# Tuning a minibinder against a DUF2203 protein

The surface covered by this binder is built mostly from helices and loops, with hydrophobic side chains lying among charged and polar ones. It belongs to a DUF2203 domain-containing protein from Myxococcota, and the sequence shown may be one domain of that protein.

Target sequence: MDDTRVFTLEAVNAMVPRLSEIVGKQLERRSAIESLLTQLGRKLGDVPERLVLDPSDPADVRMLKEDLVVRIEEYQASWKQIEAMGAVLKDPRIGLLDFYGTVDGRLVWLCWKYPEREVAFYHGLEEGYAGRKPIGASLKLRLLN

Starting minibinder, 91 residues: MKKLKKLKKLFFYIADFFFNNEDIDDDDIDEFKEMIKEAIEDDDDDDEKVKKLVEALKDILYLLSNHDIEEAIEKVEKYISEYISFNLNIQ

Backbone model:
Amino acid sequence: MDDTRVFTLEAVNAMVPRLSEIVGKQLERRSAIESLLTQLGRKLGDVPERLVLDPSDPADVRMLKEDLVVRIEEYQASWKQIEAMGAVLKDPRIGLLDFYGTVDGRLVWLCWKYPEREVAFYHGLEEGYAGRKPIGASLKLRLLN
Amino acid sequence: MKKLKKLKKLFFYIADFFFNNEDIDDDDIDEFKEMIKEAIEDDDDDDEKVKKLVEALKDILYLLSNHDIEEAIEKVEKYISEYISFNLNIQ
């Protein structure tokens, strides 16, 4: 298993339409999970660490728990799909992804955030989203090759 | 422990109200402010979870007092999102 996959700018940009589709759904799933958790938390006075179905649960609590389990499983599976595509998940709350690229033999992060239409920024491995720099025309040529 | 459970109950009550109601009026705001003031009145607990929840409730209280309702809602959403990440081991 190679945990470091290095991509060209072109390879990542070819994935952007699919990244947008998956990540967009993930943000919607997270919002739905948050809403259902607040409903459950109000009914129980707390949100348990595990969503265990209890035979004594009222029908409405059981329905919330069952719905949450399914949604959480779908949510986790889709992030695994994104990671399998080579993305490093930097902030799932806002759909922030990084991919390894290289410039002159040095690793960089090719930075993408939902719903950006392309990878237009990069940053050093020790810098975060706030330190990202635009990819200029000269740099694009180096990243394609 | 009793304090953490009380704070969680209040927080989820406010969060459920924010997520399920389109209109928040002055009576709702006054009620929430009073509930928060009472809940954090004796915050001498060194528990990190209690401290974090107290800080979130203080921020919400401040925002509600200034009629910054949308910002208060965003604060609740942020805390829920962090709660998911930390307490349920969901990314």

All structures and binding effects described here come from computer prediction, with no experiment behind them. Mutations always refer to the binder. Each variant is built on and compared with the baseline, meaning the best design so far.

## 1. p.Phe12Ile and p.Asp16Ser

These mutations remove a ring and a negative charge from the binder's first helix. The starting design has no reliably predicted position on the target, so neither old residue has known partners. Upon mutation, the complex is predicted to form less readily. Its placement stays uncertain, leaving no contacts to explain the loss, and the pair is dropped.

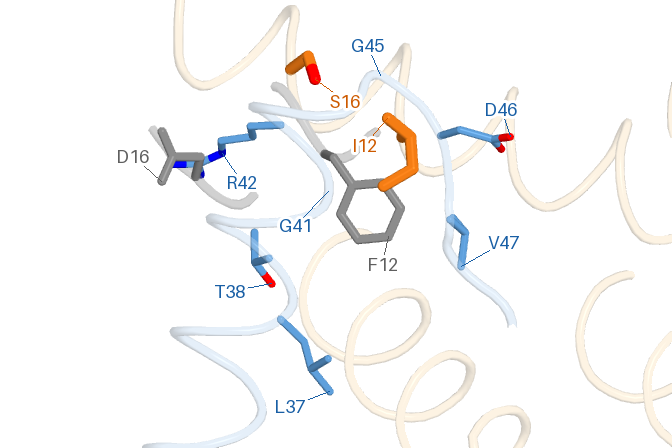
p.Phe12Ile and p.Asp16Ser near target Thr38, Gly41, Arg42 and Val47, with old side chains in gray, new ones in orange and target residues in blue. The close-ups each come from a single predicted structure, whose polar contacts are dashed; the text counts only contacts that most of the models share.

## 2. p.Lys9Met and p.Asp16Phe

Two charged residues of the first helix, again without assignable contacts, become hydrophobic. Against the target, this makes for a worse predicted binder. The model still cannot place it, so the cause is unclear and the baseline stands.

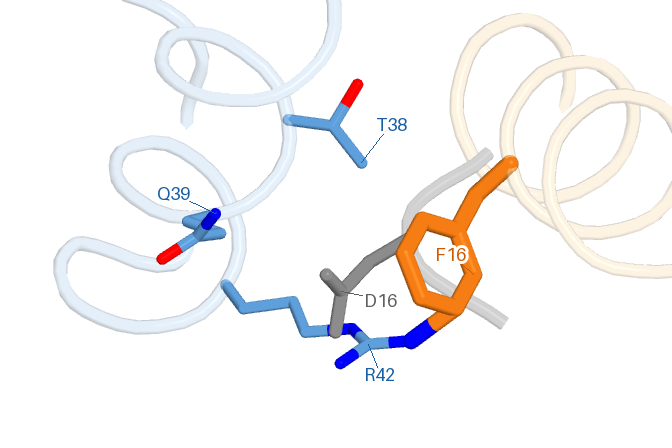
p.Asp16Phe near target Thr38, Gln39 and Arg42.

## 3. p.Phe12Thr and p.Asn87Lys

The ring at position 12 gives way to a small polar group, and the fourth helix gains a positive charge. Neither old residue has established partners. What the pair does to predicted binding is weaken it. No dependable arrangement emerges to show why, and both mutations are discarded.

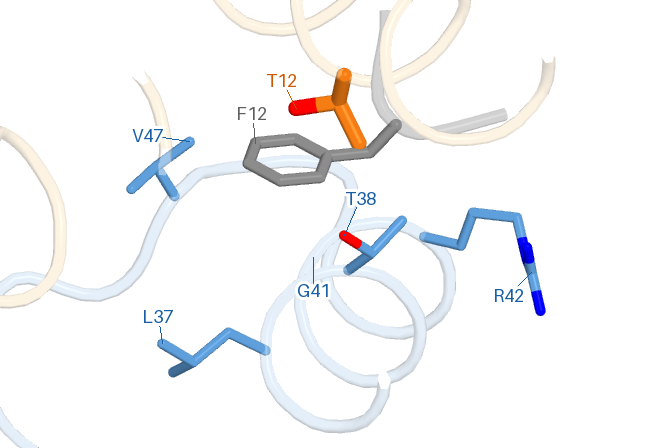
p.Phe12Thr near target Leu37, Thr38, Gly41, Arg42 and Val47.

## 4. p.Phe19Ile

Binder Phe19, in the first helix and with no assignable contacts, becomes a smaller, branched residue. According to the structural model, this greatly increases binding to the target.

The binder now takes up a defined position, with Ile19 resting against target Ser35. That contact alone hardly explains the gain; perhaps an aliphatic side chain lets the helices settle together where a rigid ring does not. This variant becomes the baseline.

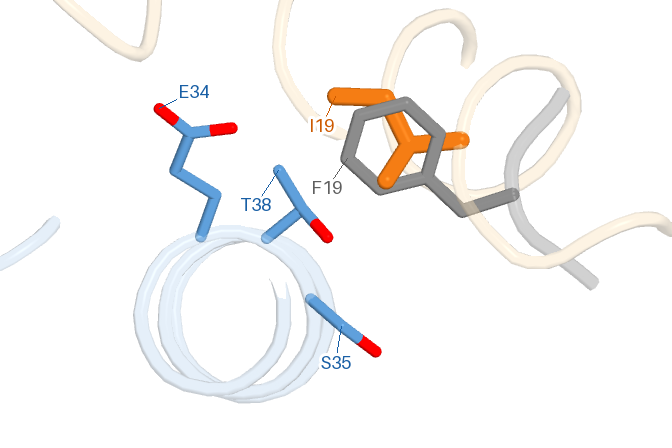
p.Phe19Ile near target Glu34, Ser35 and Thr38.

## 5. p.Phe86Arg

Binder Phe86 lies in the fourth helix and has no persistent contact with the target. If arginine is introduced here, binding is expected to stay about the same. Arg86 finds no lasting partner either, which probably explains the tolerance. The baseline is unchanged.

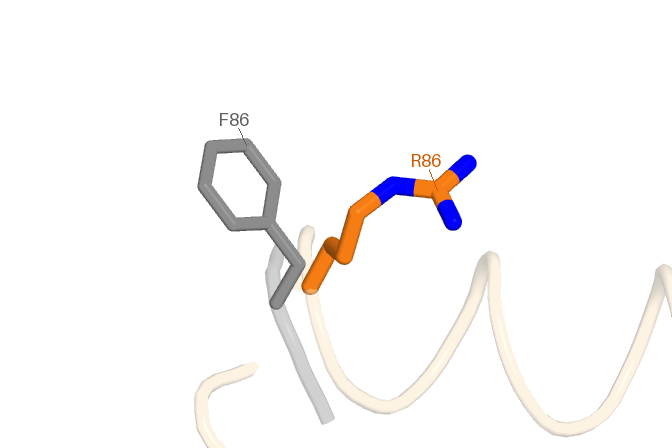
p.Phe86Arg, with no target residue close enough to be drawn.

## 6. p.Phe86Arg and p.Asn87Met

The arginine substitution is now combined with a change to binder Asn87, which only grazes target Glu49. Upon mutation, the modelled complex forms about as readily as before.

Met87 packs against target Leu37. Binder Leu88 meanwhile leaves target Leu37 and Glu49 for Tyr75 and Gln76, and binder Ile90 loses target Ile72. Gains and losses may cancel, and neither mutation is kept.

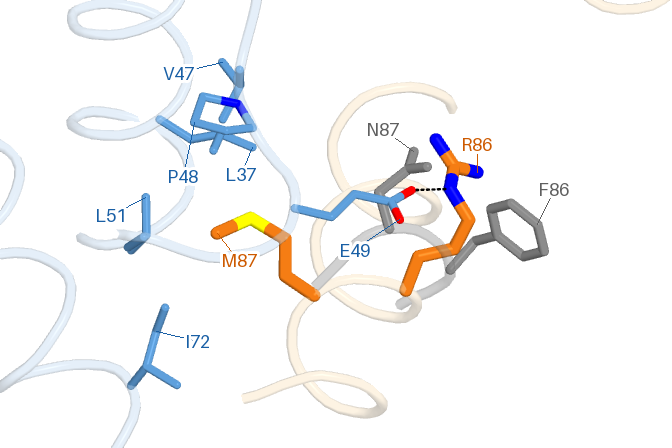
p.Asn87Met and p.Phe86Arg, with the old binder laid onto the new pose, near target Leu37, Val47, Glu49 and Leu51.

## 7. p.Gln91Asn

Gln91, the binder's terminal loop residue, forms backbone hydrogen bonds with target Arg30 and Tyr75. Shortening it makes for an essentially unchanged predicted binder.

Asn91 keeps those bonds, as one might expect when they use the backbone. Its added packing on target Trp79, Leu89 and Pro92 brings no evident benefit, so the baseline stands.

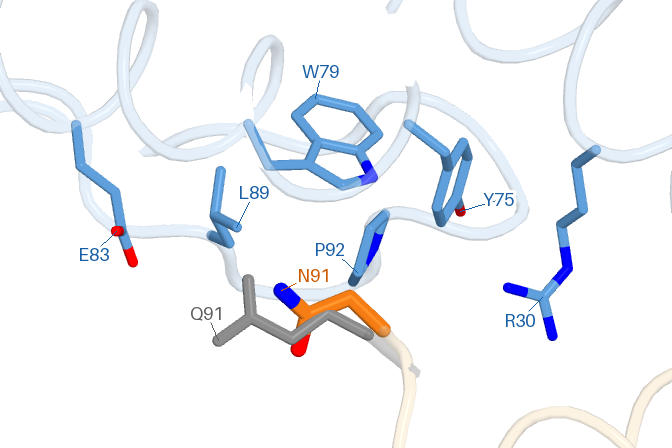
p.Gln91Asn near target Arg30, Tyr75, Trp79, Leu89 and Pro92.

## 8. p.Ile84Asn

Binder Ile84, in the fourth helix, packs against target Glu34 and Leu37. What asparagine does to predicted binding is weaken it sharply.

Asn84 only brushes target Leu37 and Val47. Binder Ser81 also loses its backbone hydrogen bond to target Arg30, and binder Tyr83 comes off target Val47. A polar amide is probably a poor substitute for a hydrophobic group that seats this helix. Isoleucine stays.

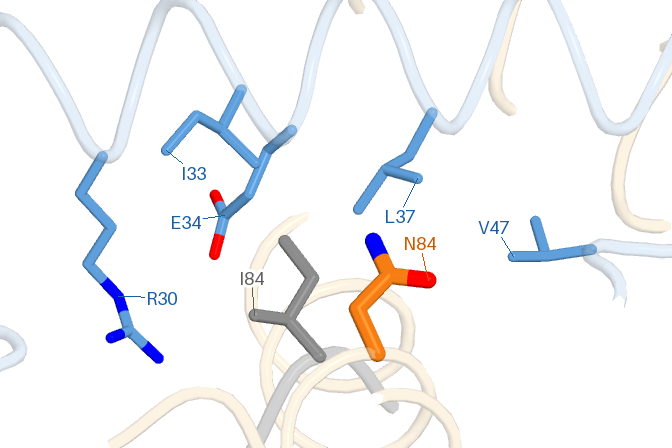
p.Ile84Asn near target Arg30, Ile33, Glu34, Leu37 and Val47.

## 9. p.Phe17Tyr and p.Leu88Ile

Binder Phe17 lies against target Arg42, and binder Leu88 against target Leu37 and Glu49. According to the structural model, the two mutations decrease binding.

Tyr17 holds no stable contact, Ile88 moves to target Ile72, and binder Gln91 loses its backbone bond to target Tyr75. Disturbed packing on either helix could be responsible. The pair is dropped.

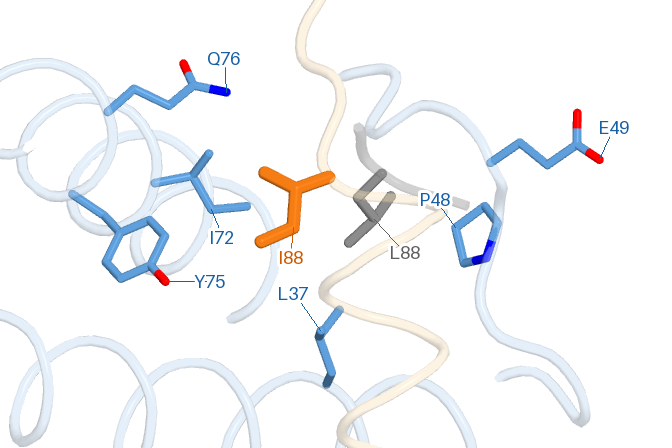
p.Leu88Ile near target Leu37, Glu49, Ile72 and Tyr75.

## 10. p.Phe17Leu and p.Ile19Met

In the baseline, binder Phe17 touches target Arg42 and binder Ile19 touches target Ser35. If both are replaced, predicted binding stays about the same.

Leu17 scarcely reaches target Arg42, while Met19 packs on target Glu34 and Thr38. Position 19 thus seems to accept another aliphatic shape, though the effects could offset each other. The baseline is retained.

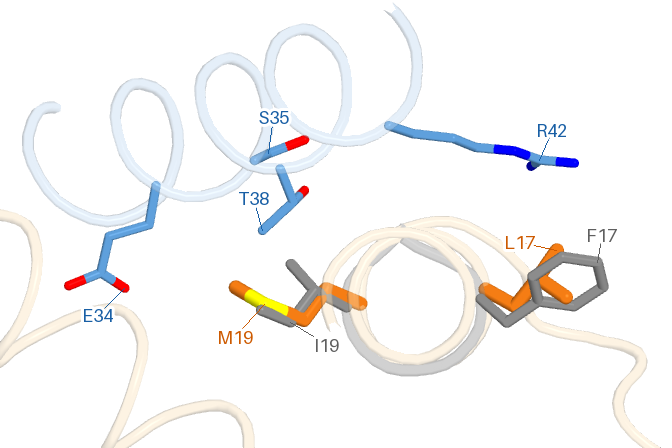
p.Ile19Met and p.Phe17Leu near target Glu34, Ser35, Thr38 and Arg42.

## 11. p.Phe17Tyr and p.Gln91Thr

These mutations alter the ring on target Arg42 and the residue whose backbone bonds to target Arg30 and Tyr75. Upon mutation, the complex is predicted to form about as readily.

Tyr17 again lacks a lasting contact, Thr91 preserves the backbone bonds, and binder Ile19 picks up target Thr38. This hints that p.Leu88Ile caused the loss in variant 9, although it is never tested alone. Nothing is carried forward.

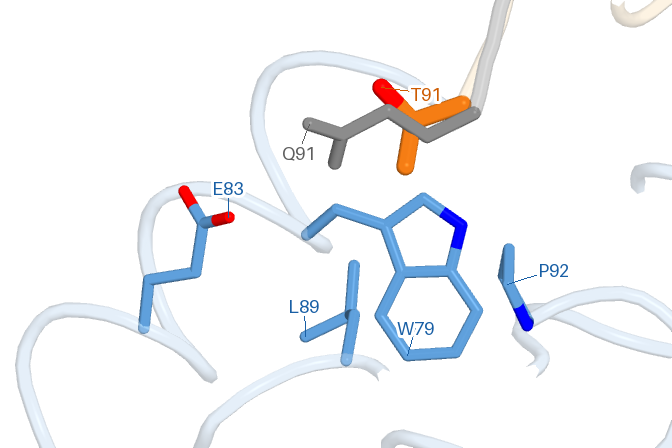
p.Gln91Thr near target Trp79, Glu83, Leu89 and Pro92.

## 12. p.Glu77Lys and p.Leu88Thr

Both sites are in the binder's fourth helix, where Glu77 has no persistent partner and Leu88 packs on target Leu37 and Glu49. Against the target, the pair makes for a better predicted binder.

Thr88 rests on target Val47, while Lys77 still has no stable contact. Binder Phe12 gains target Thr38 and Arg42, though binder Ala15 and Asn20 lose target Thr38 and binder Ile80 loses target Glu34. The charge reversal may suit the acidic residues on this surface, or the smaller threonine may ease the fit. Both mutations enter the baseline.

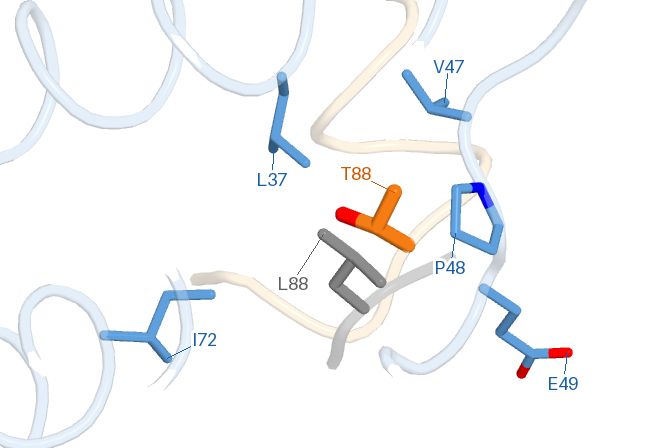
p.Leu88Thr near target Leu37, Val47, Pro48, Glu49 and Ile72.

## 13. p.Asn87Met and p.Gln91Arg

Binder Asn87 skims target Pro48 and Glu49. Binder Gln91 packs on target Pro92 and makes backbone bonds to target Arg30 and Tyr75. What the mutations do to computed binding is strengthen it.

Met87 reaches a hydrophobic patch formed by target Leu37, Val47 and Leu51, whereas Arg91 loses the backbone bonds and only grazes target Pro92. Binder Ile19 and Lys77 now meet target Glu34, and binder Asn20 regains its hydrogen bond to target Thr38. Binder Phe12 and Asp16 give up some packing.

Burying methionine is a plausible source of the gain, but it is not isolated here and brought no net benefit in variant 6. The baseline takes both mutations.

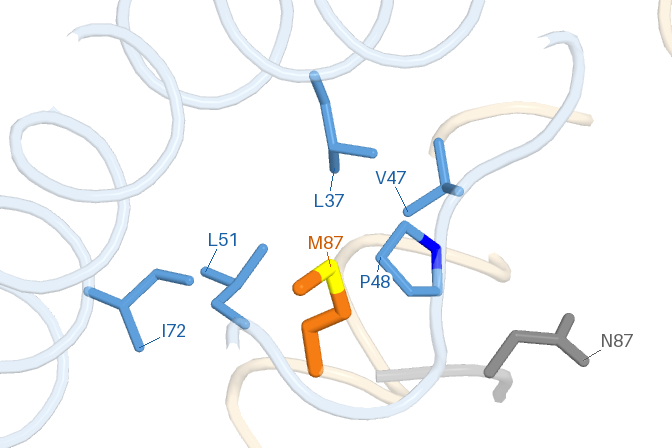
p.Asn87Met, with the old binder laid onto the new pose, near target Leu37, Val47, Pro48 and Leu51.

## 14. p.Ile80Ala and p.Tyr83Phe

In the fourth helix, binder Ile80 packs on target Thr38, while binder Tyr83 hydrogen-bonds to target Asp46 and leans on target Val47. According to the structural model, trimming both greatly decreases binding.

Ala80 hardly reaches target Thr38, Phe83 loses steady contact, and the binder shifts. New hydrogen bonds from binder Ser81 and Ser85 to target Glu34 and Arg30, respectively, do not compensate. Removing bulk and a hydroxyl together probably unseats the helix. The baseline stands.

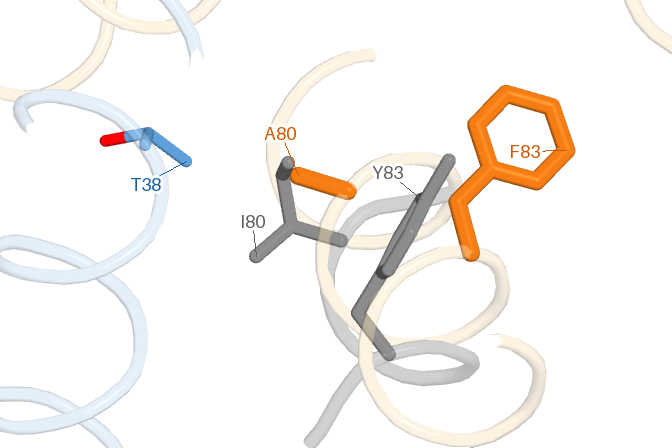
p.Tyr83Phe and p.Ile80Ala, with the old binder laid onto the new pose, near target Thr38.

## 15. p.Phe12Ile and p.Tyr83Phe

Binder Phe12 covers target Gly41, Asp46 and Val47, and binder Tyr83 engages target Asp46 and Val47. If both mutations are introduced, binding is expected to weaken.

Ile12 touches target Thr38, Gly41, Arg42, Gly45 and Val47, so broader contact is no guarantee of improvement. Phe83 keeps target Val47 but lacks the hydroxyl needed to bond with target Asp46. That missing bond, shared with variant 14, is a likely contributor, though losing the ring at 12 may matter too. Neither mutation is kept.

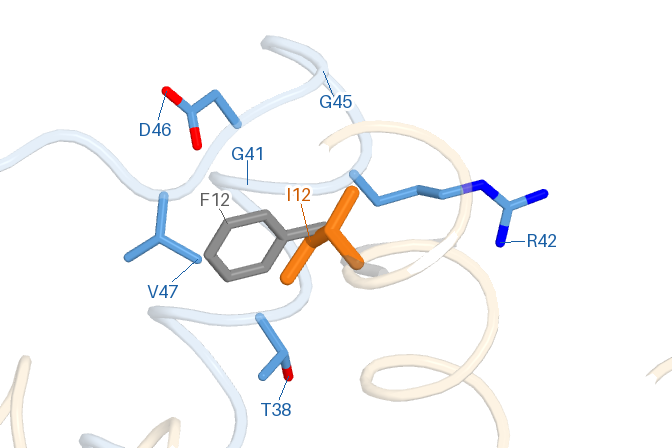
p.Phe12Ile near target Thr38, Gly41, Arg42, Asp46 and Val47.

## 16. p.Ile84Met

Binder Ile84 now nestles against target Arg30, Ile33 and Glu34. Upon its replacement by methionine, the modelled complex forms less readily.

Met84 keeps those partners and adds target Leu37, but binder Met87 loses target Val47. The longer, more flexible chain may crowd its neighbor, suggesting that shape matters here as well as hydrophobicity. Isoleucine is retained.

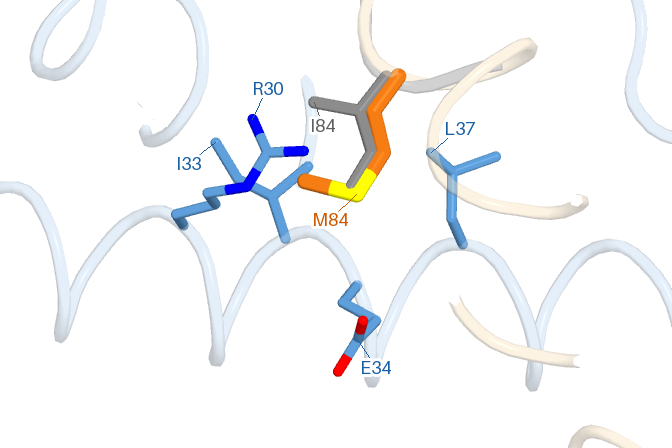
p.Ile84Met near target Arg30, Ile33, Glu34 and Leu37.

## 17. p.Ile84Glu and p.Met87Val

Binder Ile84 packs on target Arg30, Ile33 and Glu34, and binder Met87 on target Leu37, Val47 and Leu51. Against the target, these mutations make for a far worse predicted binder.

Each new residue merely brushes target Leu37. Binder Thr88 loses target Ile72, Tyr75 and Gln76, although binder Phe86 moves onto target Leu37 and Val47. Glutamate probably fares badly beside target Ile33 and the like-charged Glu34, and valine may be too short for the patch. Both are discarded.

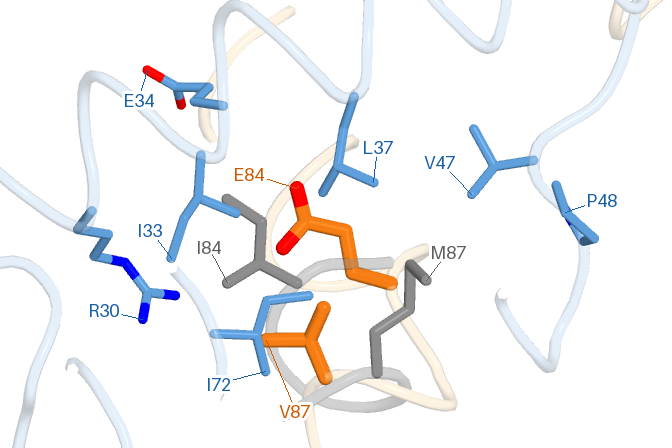
p.Met87Val and p.Ile84Glu near target Arg30, Ile33, Glu34, Leu37 and Val47.

## 18. p.Phe17Ile and p.Phe86Arg

In this baseline, binder Phe17 has no stable partner and binder Phe86 packs on target Glu49. The predicted effect of the pair is to leave binding roughly as it is.

Ile17 grazes target Arg42, and Arg86 makes no lasting contact. Both positions appear peripheral, and the baseline stands.

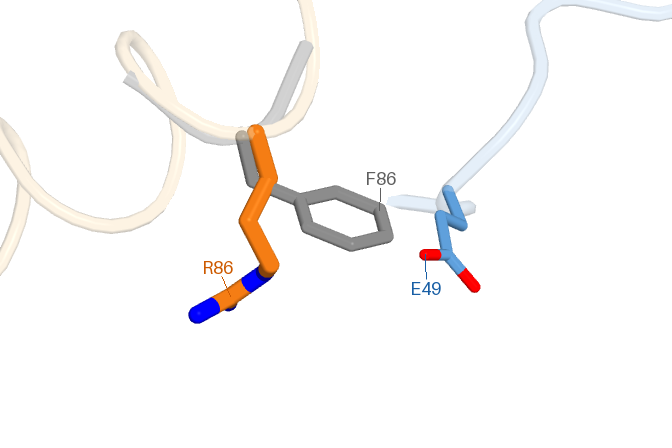
p.Phe86Arg near target Glu49.

## 19. p.Phe86Arg

Binder Phe86, resting on target Glu49, is here replaced alone. According to the structural model, binding is essentially unaffected.

Arg86 forms no persistent salt bridge with target Glu49, despite their opposite charges. Binder Ile80 gains target Leu37 while binder Met87 loses target Val47, apparently an even trade. The mutation is not kept.

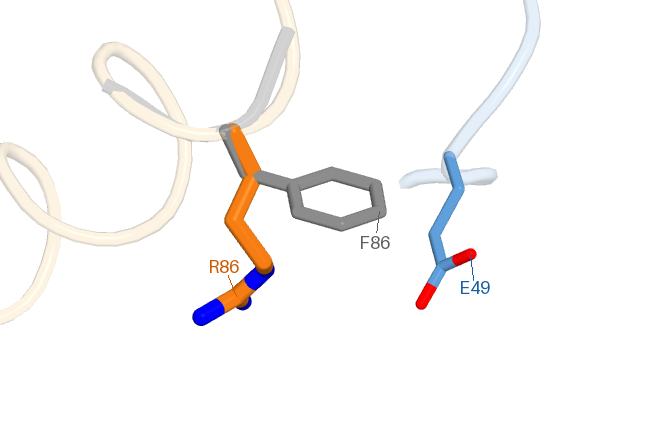
p.Phe86Arg beside target Glu49.

## What this target wants from a binder

The best design is variant 13, carrying p.Phe19Ile, p.Glu77Lys, p.Asn87Met, p.Leu88Thr and p.Gln91Arg. It is predicted to bind far better than the starting design, through a confidently modelled interface.

Final sequence: MKKLKKLKKLFFYIADFFINNEDIDDDDIDEFKEMIKEAIEDDDDDDEKVKKLVEALKDILYLLSNHDIEEAIEKVKKYISEYISFMTNIR

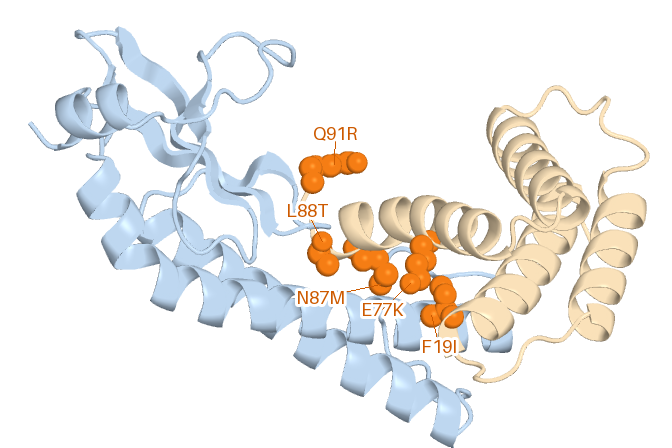
The whole final complex, with the target in pale blue, the binder in pale orange and side chains that differ from the start as orange spheres.

On the binder's first helix, the predictions favor an aliphatic residue at 19, against target Glu34 and Thr38, and retention of Phe12 over target Gly41, Asp46 and Val47. Polar contacts flank these: binder Lys8 and Asp16 form salt bridges with target Asp46 and Arg42, respectively, and binder Asn20 hydrogen-bonds to target Ser35 and Thr38. Their separate contributions are untested.

On the fourth helix, the clearest preference is a compact, branched hydrophobic residue at 84, facing target Arg30, Ile33 and Glu34. Evidence from paired mutations also favors bulk at 80, a tyrosine at 83 to bond with target Asp46, a long hydrophobic chain at 87 for target Leu37, Val47 and Leu51, and Lys77 together with Thr88. Binder positions 17, 86 and 91 appear more forgiving.

The predictions argue against phenylalanine at 19, a polar, charged or longer side chain at 84, and trimming positions 80 and 83 together. Extra contacts alone are a poor guide, because the model seems to favor side chains that fit while leaving their neighbors well seated.